# Fitting a minibinder to a soapwort phosphotransfer protein

The target is a histidine-containing phosphotransfer protein from soapwort, Saponaria officinalis. The site is a helical surface that mixes hydrophobic, small polar and positively charged residues, and a 64-residue minibinder meets it with its second and third helices. Every structure and binding effect here is computed rather than measured.

Target sequence: MAAGSKESLLRTMDAIITELEQEGLINKYFRLSSQLKEVNGPYFFANLLLTFISDTHNALMEIAKLLDEEFVNFDALDQIAIKLKGSASCIGLVCISRACANLRCGIDVKSHIGCIQAKNEIQHEFGRIHARLDAITQLEQQLILN

Starting binder: PPNFAERAIEYIKEKGLNPSEYKSVIALAALFDQAIEEDDDEDEDDADELFDDFFSFFDSRLNQ

Computed backbone of the complex, before any changes:
């Protein structure tokens, strides 16, 4: 891959990230975490995003299953919420992090309706960014291959 | 005051683990330290929340 092609990929990725920043969906920790590929190797950030996408999908499925049980296991639900919030905050996905905090609030008071609403909020906020996270991941992988 | 990177290393050692195997997480912690130090309008409550979230993320990575 020529240097000009690499610069075009970087510019495209920067445009997507700038759009997410302007929409308020990410904060400064997104770009900060992307710098880890400079320290931890070129695949690090792409793998971080892929792991987050997979973990969020699995978390939403498990949250839905737990909330559908006759007796809700709030401790298990809180463990999922804690881990997802930690991951979202560290990569700067501020809206998903806030939705996870709202889930923890529902768990604290054992409100089934509050937990359902927060789960739907997490799903909604993930839906707002999922395609653009996929695009960034693919651009990162293209930068590595060429 | 203590920082994310130093506390992350201490936490790894408390778990009986080798910090050299967790360089990526320690590097992220160091970047957070730098970002917080450079922020003139930092809110102590926001930094405390980020710290708690970092260790939740970090703890999940230690269990993998």
């Amino acid at each position: 891959m020529a240097a000009g092609s690499k610069e075009s990929l970087l510019r495209t990725m920067d445009a997507i990230i700038t759009e997410l920043e302007q929409e308020g969906l990410i904060n400064k920790y997104f770009r900060l975490s992307s710098q880890l590929k400079e320290v931890n190797g070129p695949y690090f950030f792409a793998n971080l995003l892929l792991t987050f996408i997979s973990d969020t999908h699995n978390a939403l499925m498990e949250i839905a299953k737990l909330l559908d049980e006759e007796f809700v296991n709030f401790d298990a639900l809180d463990q999922i919420a804690i881990k997802l919030k930690g991951s979202a905050s560290c990569i700067g996905l501020v809206c998903i992090s806030r939705a996870c905090a709202n889930l923890r609030c529902g768990i604290d008071v054992k409100s089934h309706i509050g937990c359902i609403q927060a789960k739907n909020e997490i799903q909604h906020e993930f839906g707002r960014i999922h395609a653009r996270l996929d695009a960034i991941t693919q651009l990162e992988q293209q930068l590595i291959l060429n | 005051p203590p920082n994310f990177a130093e506390r992350a290393i201490e936490y790894i050692k408390e778990k009986g683990l080798n910090p050299s195997e967790y360089k990526s997480v320690i590097a992220l912690a160091a970047l957070f330290d730098q970002a917080i130090e450079e922020d003139d309008d930092e809110d102590e409550d926001d930094a405390d929340e980020l710290f708690d979230d970092f260790f939740s993320f970090f703890d999940s990575r230690l269990n993998q």

Each round makes one or more swaps in the parent sequence, the best binder so far, and compares the variant with it.

## The helix faces

Round 1. How does predicted affinity change with A27S/L28Y/F57L/R61F?

Result: It rises, and all four swaps carry forward. On helix 2, S27 adds a hydrogen bond to target N40. Y28 keeps leucine's packing on target S33 and L36, extends to F44, L48 and C90, and hydrogen-bonds to S33 and the C90 backbone. On helix 3, L57 trades phenylalanine's broad footprint for target K83 and G86, while F61 finds no steady partner. Tyrosine's ring and hydroxyl offer a plausible explanation, but no swap is isolated.

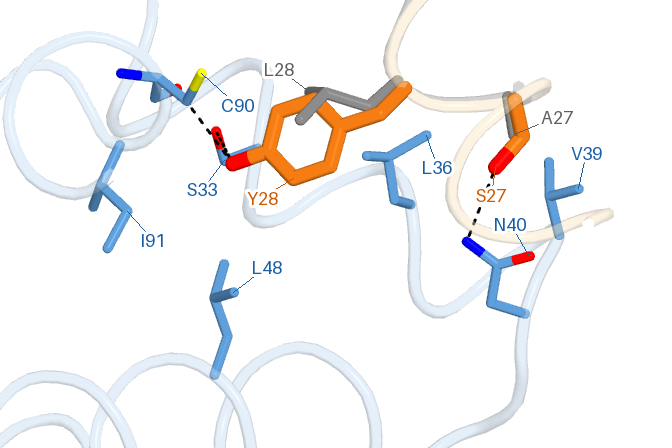
L28Y and A27S near target S33, L36, N40 and C90, with old side chains gray, new ones orange and target residues blue. In every panel, a dashed line is a polar contact in that particular model; the discussion ignores those that don't recur across predictions.

Round 2. Will S24I let the binder engage the target more strongly?

Result: Yes, in the prediction, so I24 joins the parent sequence. Serine rests against target N40, whereas isoleucine packs on target F44. Placing a hydrophobic side chain against that ring probably outweighs the contact lost between binder Y28 and target L48.

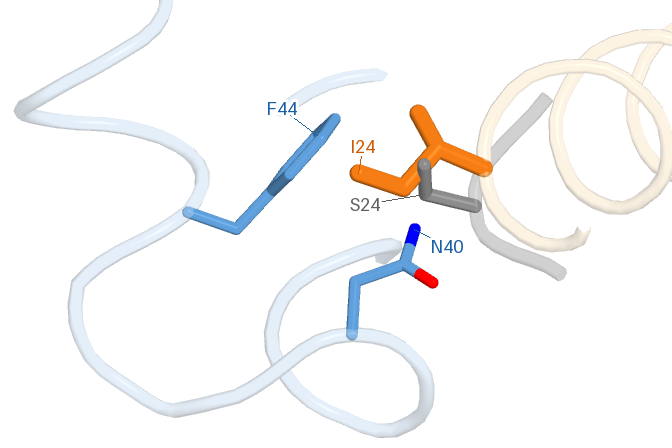
S24I beside target N40 and F44.

## Around the target's Y29

Round 3. Does the A35L variant retain less affinity than the parent?

Result: Yes, it is predicted to retain far less. The binder's alanine only grazes target K28, Y29 and L32, and leucine leaves no reliable binding arrangement. A light contact may mark a gap too narrow for anything much larger.

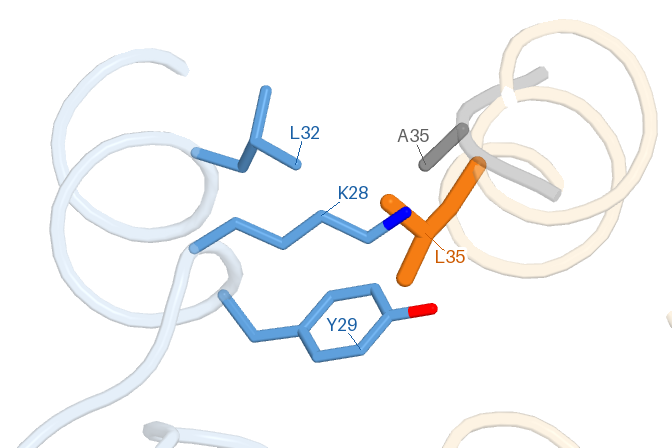
A35L overlaid on the parent pose, near target K28, Y29 and L32.

Round 4. Does F32L improve, impair or maintain binding?

Result: It likely impairs modelled binding severely. Binder F32 packs on both Y29 and C90 of the target, and the leucine variant has no dependable placement. Leucine is also hydrophobic, so the ring's shape and reach seem to matter.

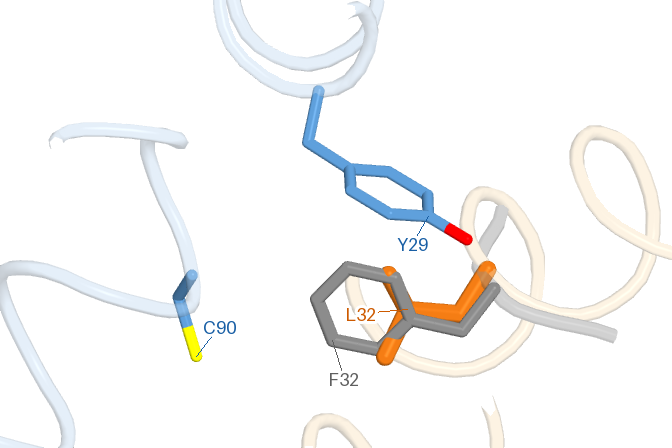
F32L beside target Y29 and C90.

Round 5. Is L50S/S56E/F61Y/Q64R a stronger binder than the parent?

Result: No, it is predicted to be far weaker, and its position on the target becomes uncertain. Binder L50 packs on target Y29 and S89, while the other three positions only brush I82 or K83. Losing the leucine is a reasonable suspect, though the swaps cannot be separated.

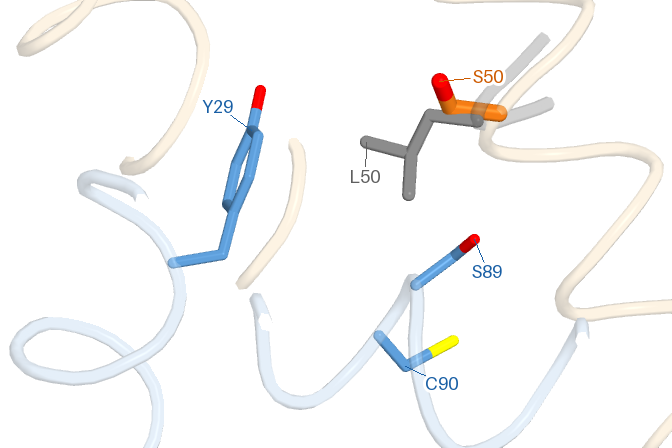
L50S overlaid on the parent pose, near target Y29, S89 and C90.

Round 6. How does affinity compare when only F32V changes?

Result: Computed affinity is much lower. Valine touches target Y29 and L32 but misses C90. Despite some new packing nearby, binder S27 and Y28 lose their hydrogen bonds, and Y28 leaves target F44. Together with F32L, this suggests that the ring helps seat the whole helix.

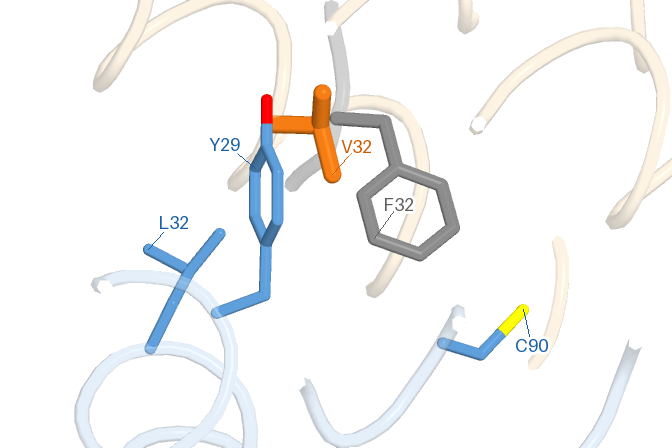
F32V among target Y29, L32 and C90.

## Along helix 3

Round 7. Will D53R strengthen the binder's hold?

Result: No, the predicted hold is much weaker, with no trustworthy pose. Binder D53 packs on target K85 and S89, forming a salt bridge with the first and a hydrogen bond with the second. Arginine puts a long, positive side chain beside that lysine, probably replacing attraction with repulsion.

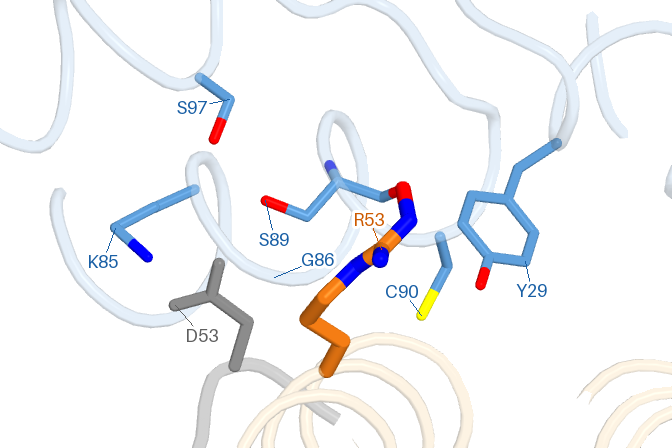
D53R near target K85, G86 and S89.

Round 8. Does F61S give up any affinity?

Result: No, predicted affinity is about the same, and the parent keeps F61. Phenylalanine just skims target K83, and serine makes no lasting contact. This ring therefore seems unlikely to explain the gain in round 1.

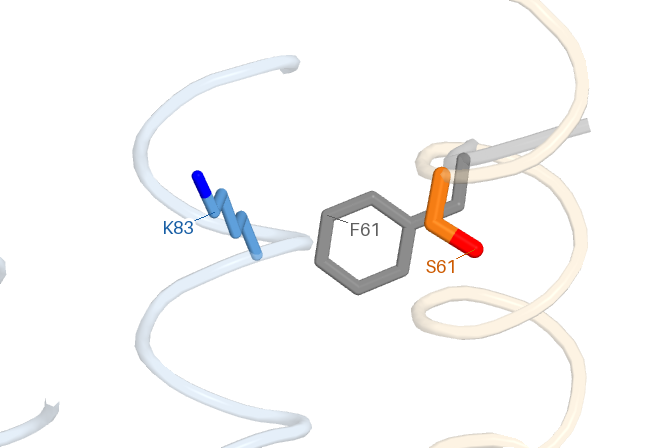
F61S near target K83.

Round 9. Does F54V help, harm or preserve binding?

Result: It likely does great harm to modelled binding. Both side chains pack on target C90, so the change shows up elsewhere. Binder A35 and L57 pick up target Y29 and C90 respectively, while L57 leaves K83 and binder E42 loses its salt bridge to target K28. The larger ring may brace the binder's helices in position.

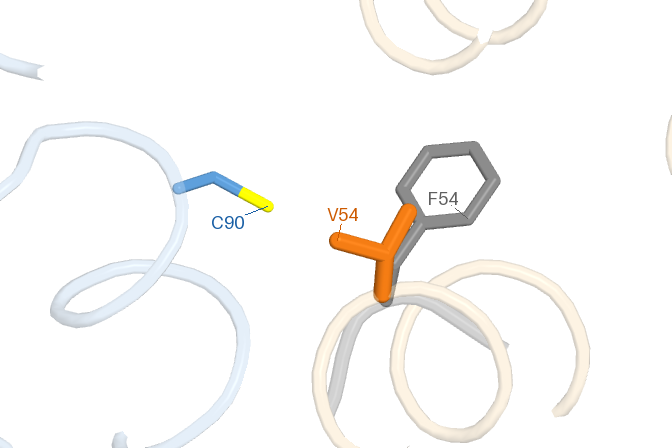
F54V beside target C90.

## Helix 2 and the target's L32 and L36

Round 10. Is K23S/L31F/D39E/Q64E a tighter binder?

Result: No, it is expected to be far weaker and has no convincing fit. In the parent, L31 packs on target L32 and L36, and D39 pairs with target K28. Binder K23 and Q64 are peripheral. Either main contact could be disturbed, since even glutamate, which keeps the charge, changes the reach.

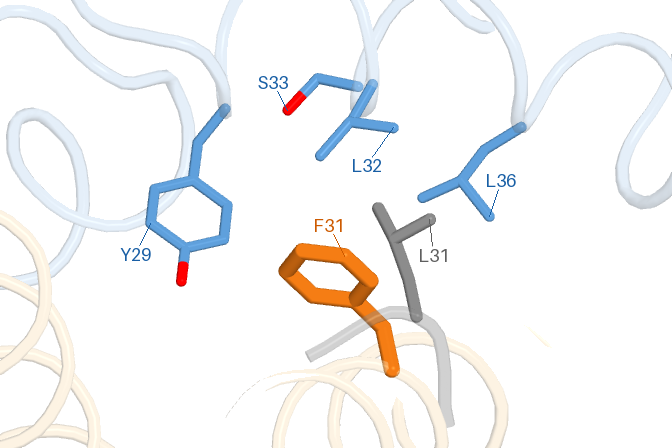
L31F overlaid on the parent pose, near target Y29, L32, S33 and L36.

Round 11. What happens to affinity with L31F alone?

Result: Predicted affinity is lower. Phenylalanine keeps target L32 and L36 and adds Q35 and V39, so a wider footprint need not be a better fit. The loss is milder than in round 10, suggesting that the other swaps there add damage of their own.

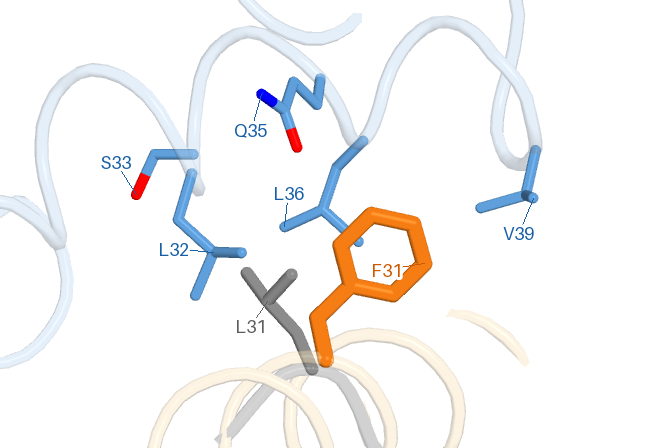
L31F among target L32, Q35, L36 and V39.

Round 12. Will Y28M/A35S/E49G/F54M engage the target more firmly?

Result: No, modelled binding is far weaker, without a settled pose. The swaps remove binder Y28's hydrogen bond to target S33, F54's ring against C90 and E49's salt bridge to K85, and make position 35 polar. Flexible methionines may be poor substitutes for rings, but the blame cannot be divided.

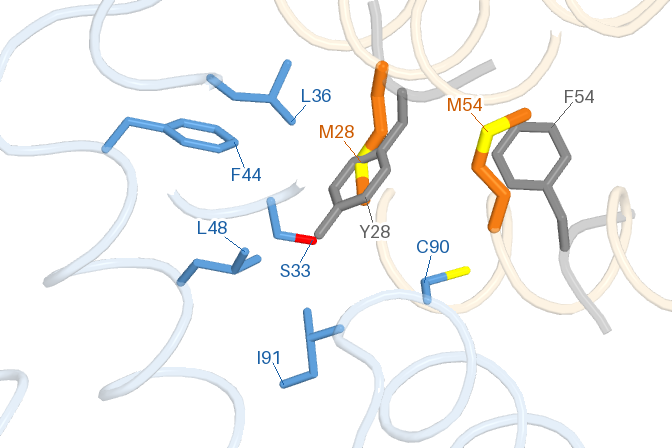
Y28M and F54M near target S33, L36, F44 and C90.

Round 13. Does L31A retain less affinity?

Result: Yes, far less in the prediction. The binder adopts a different pose, with alanine against target L36 and F44 instead of L32 and L36. Since both enlarging and shrinking this side chain cost affinity in the models, leucine appears well sized for the spot.

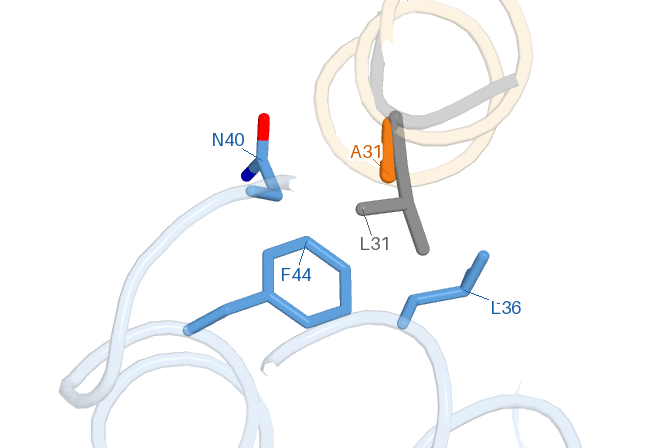
L31A near target L36, N40 and F44, with the parent overlaid on the variant's pose.

## Between the target's Y29 and S89

Round 14. Does F32L/A35L/E42I/F51I improve, impair or maintain binding?

Result: It likely impairs predicted binding badly, leaving no credible arrangement. F32L and A35L are each damaging alone, and combining them here brings no rescue. E42I also removes a salt bridge to target K28, while binder F51 has no consistent target contact to lose.

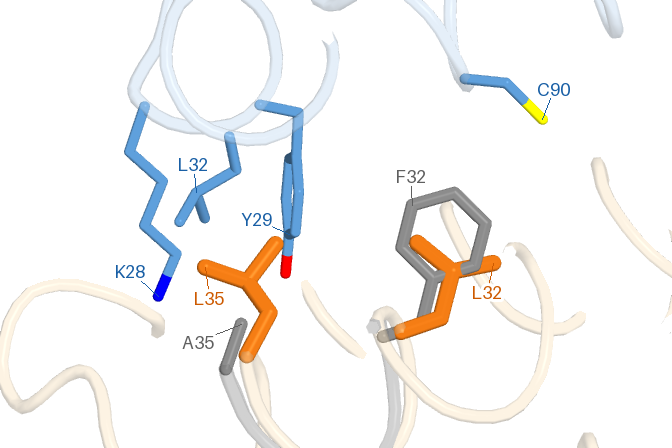
A35L and F32L overlaid on the parent pose, near target K28, Y29, L32 and C90.

Round 15. Is L50F a stronger binder?

Result: No, it is computed to be much weaker. Phenylalanine packs on target Y29 and S89 just as leucine does, so the contacts do not explain the loss. The ring may simply fit the space poorly.

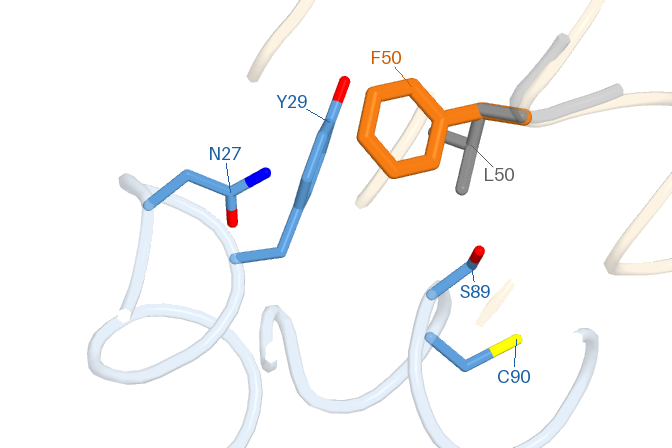
L50F near target Y29, S89 and C90.

Round 16. How does the affinity of S27V/L31W/F32V/D53T compare?

Result: Predicted affinity is far lower, and the placement is unreliable. Valine cannot make binder S27's hydrogen bond to target N40, and threonine lacks D53's charge for K85. Tryptophan adds bulk against target L32 and L36, and F32V is already costly alone.

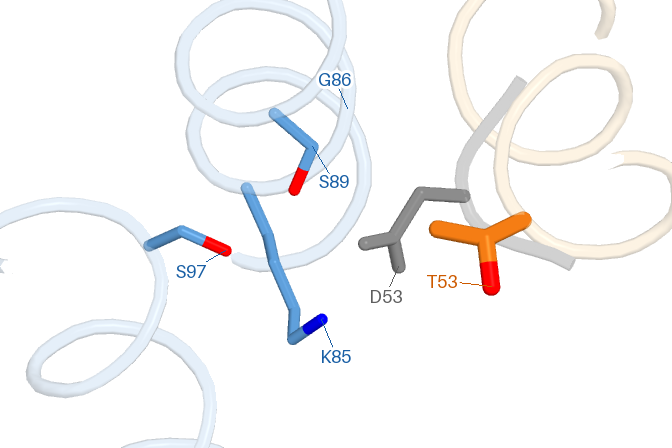
D53T overlaid on the parent pose, near target K85, G86 and S89.

## The interface from centre to rim

Round 17. Will K23R/Y28M/L31I/A35T let the binder grip more strongly?

Result: No, the expected grip is far weaker, with no well-defined pose. Methionine again removes the binder's Y28 ring and its hydrogen bond to target S33. Isoleucine and threonine branch close to the backbone, which may suit the space by target L32 poorly. Binder K23 only brushes target N40. No single cause is established.

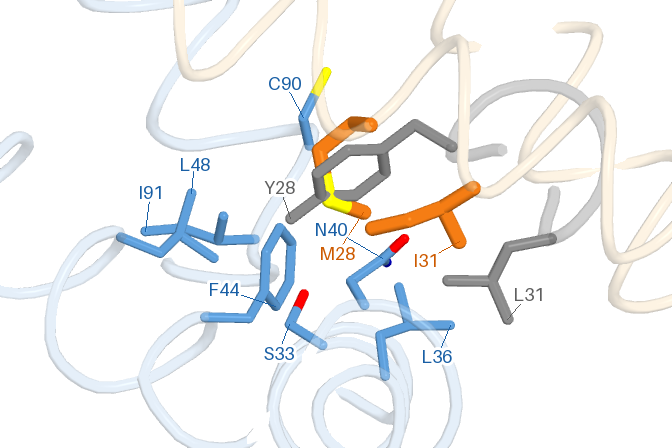
Y28M and L31I near target S33, L36, F44 and C90.

Round 18. Does E49D/L50V/S60L/F61H retain less affinity?

Result: Yes, the models give it less. The shorter D49 loses the salt bridge to target K85. V50 keeps target Y29 and S89, but binder F32 slips off C90. L60 packs on target Q79, I82 and K83 more fully than serine does, apparently without making up the difference, and H61 has no stable partner.

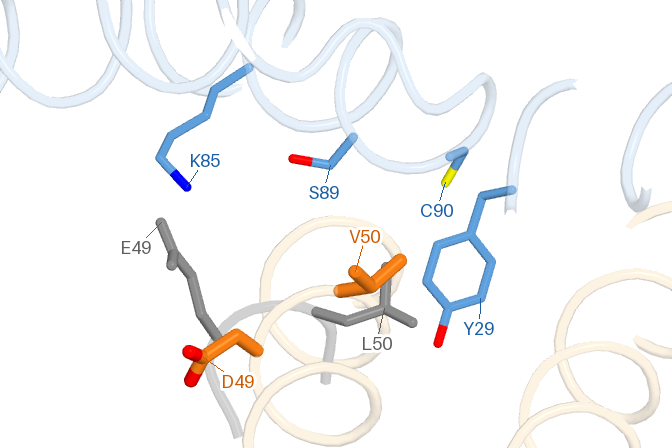
L50V and E49D near target Y29, K85, S89 and C90.

Round 19. Does R7K improve, impair or maintain binding?

Result: It likely improves modelled binding, and K7 is kept. This position lies on the binder's first helix, where neither arginine nor lysine steadily touches the target. The contacts offer no explanation for the gain.

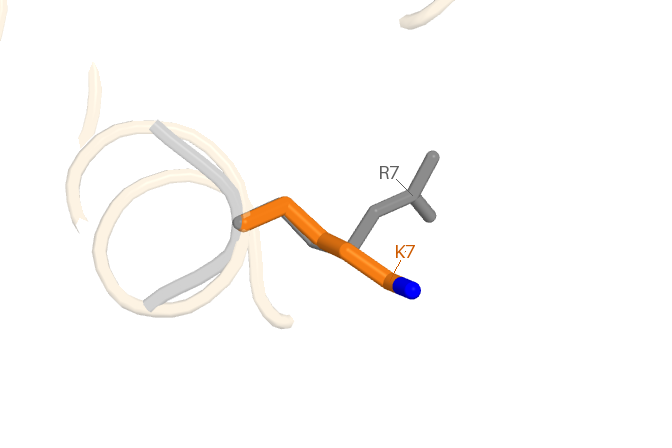
R7K, with no target residue close enough to be drawn.

## What this target wants

The best design carries R7K/S24I/A27S/L28Y/F57L/R61F. It is predicted to bind far better than the starting binder, with a confidently modelled interface.

Final binder: PPNFAEKAIEYIKEKGLNPSEYKIVISYAALFDQAIEEDDDEDEDDADELFDDFFSLFDSFLNQ

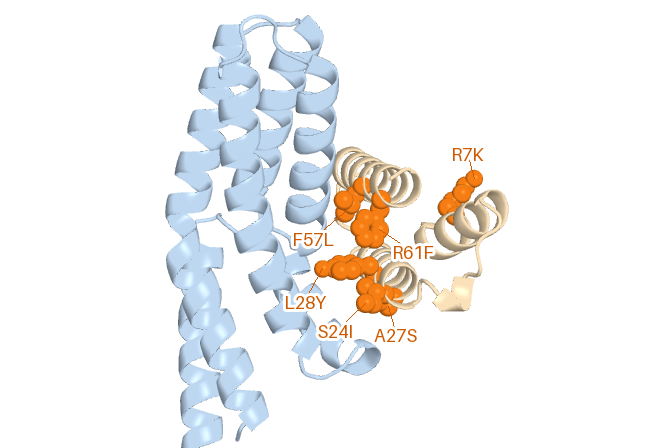
The final complex, with the target pale blue, the binder pale orange and side chains that differ from the start as orange spheres.

The predictions favor a closely fitted hydrophobic centre. Binder F32 and F54 place rings against target C90, with F32 also meeting Y29. Leucine suits binder position 31, against target L32 and L36, and position 50, against Y29 and S89. Position 35 favors little alanine, and position 24 favors isoleucine against target F44. The best design also uses Y28 to combine broad packing with a hydrogen bond to target S33, S27 to bond to N40, and L57 to cover K83 and G86, though these three arrive together.

Around that centre, the models favor acidic side chains facing the target's lysines: D39 and E42 for K28, and E49 and D53 for K85. The clearest evidence is for D53, which also hydrogen-bonds to target S89. Binder position 61 appears tolerant.

The changes the predictions disfavor are shrinking the rings at binder positions 32 and 54, adding bulk at 31, 35 or 50, trimming 31 to alanine, and putting a positive charge at 53.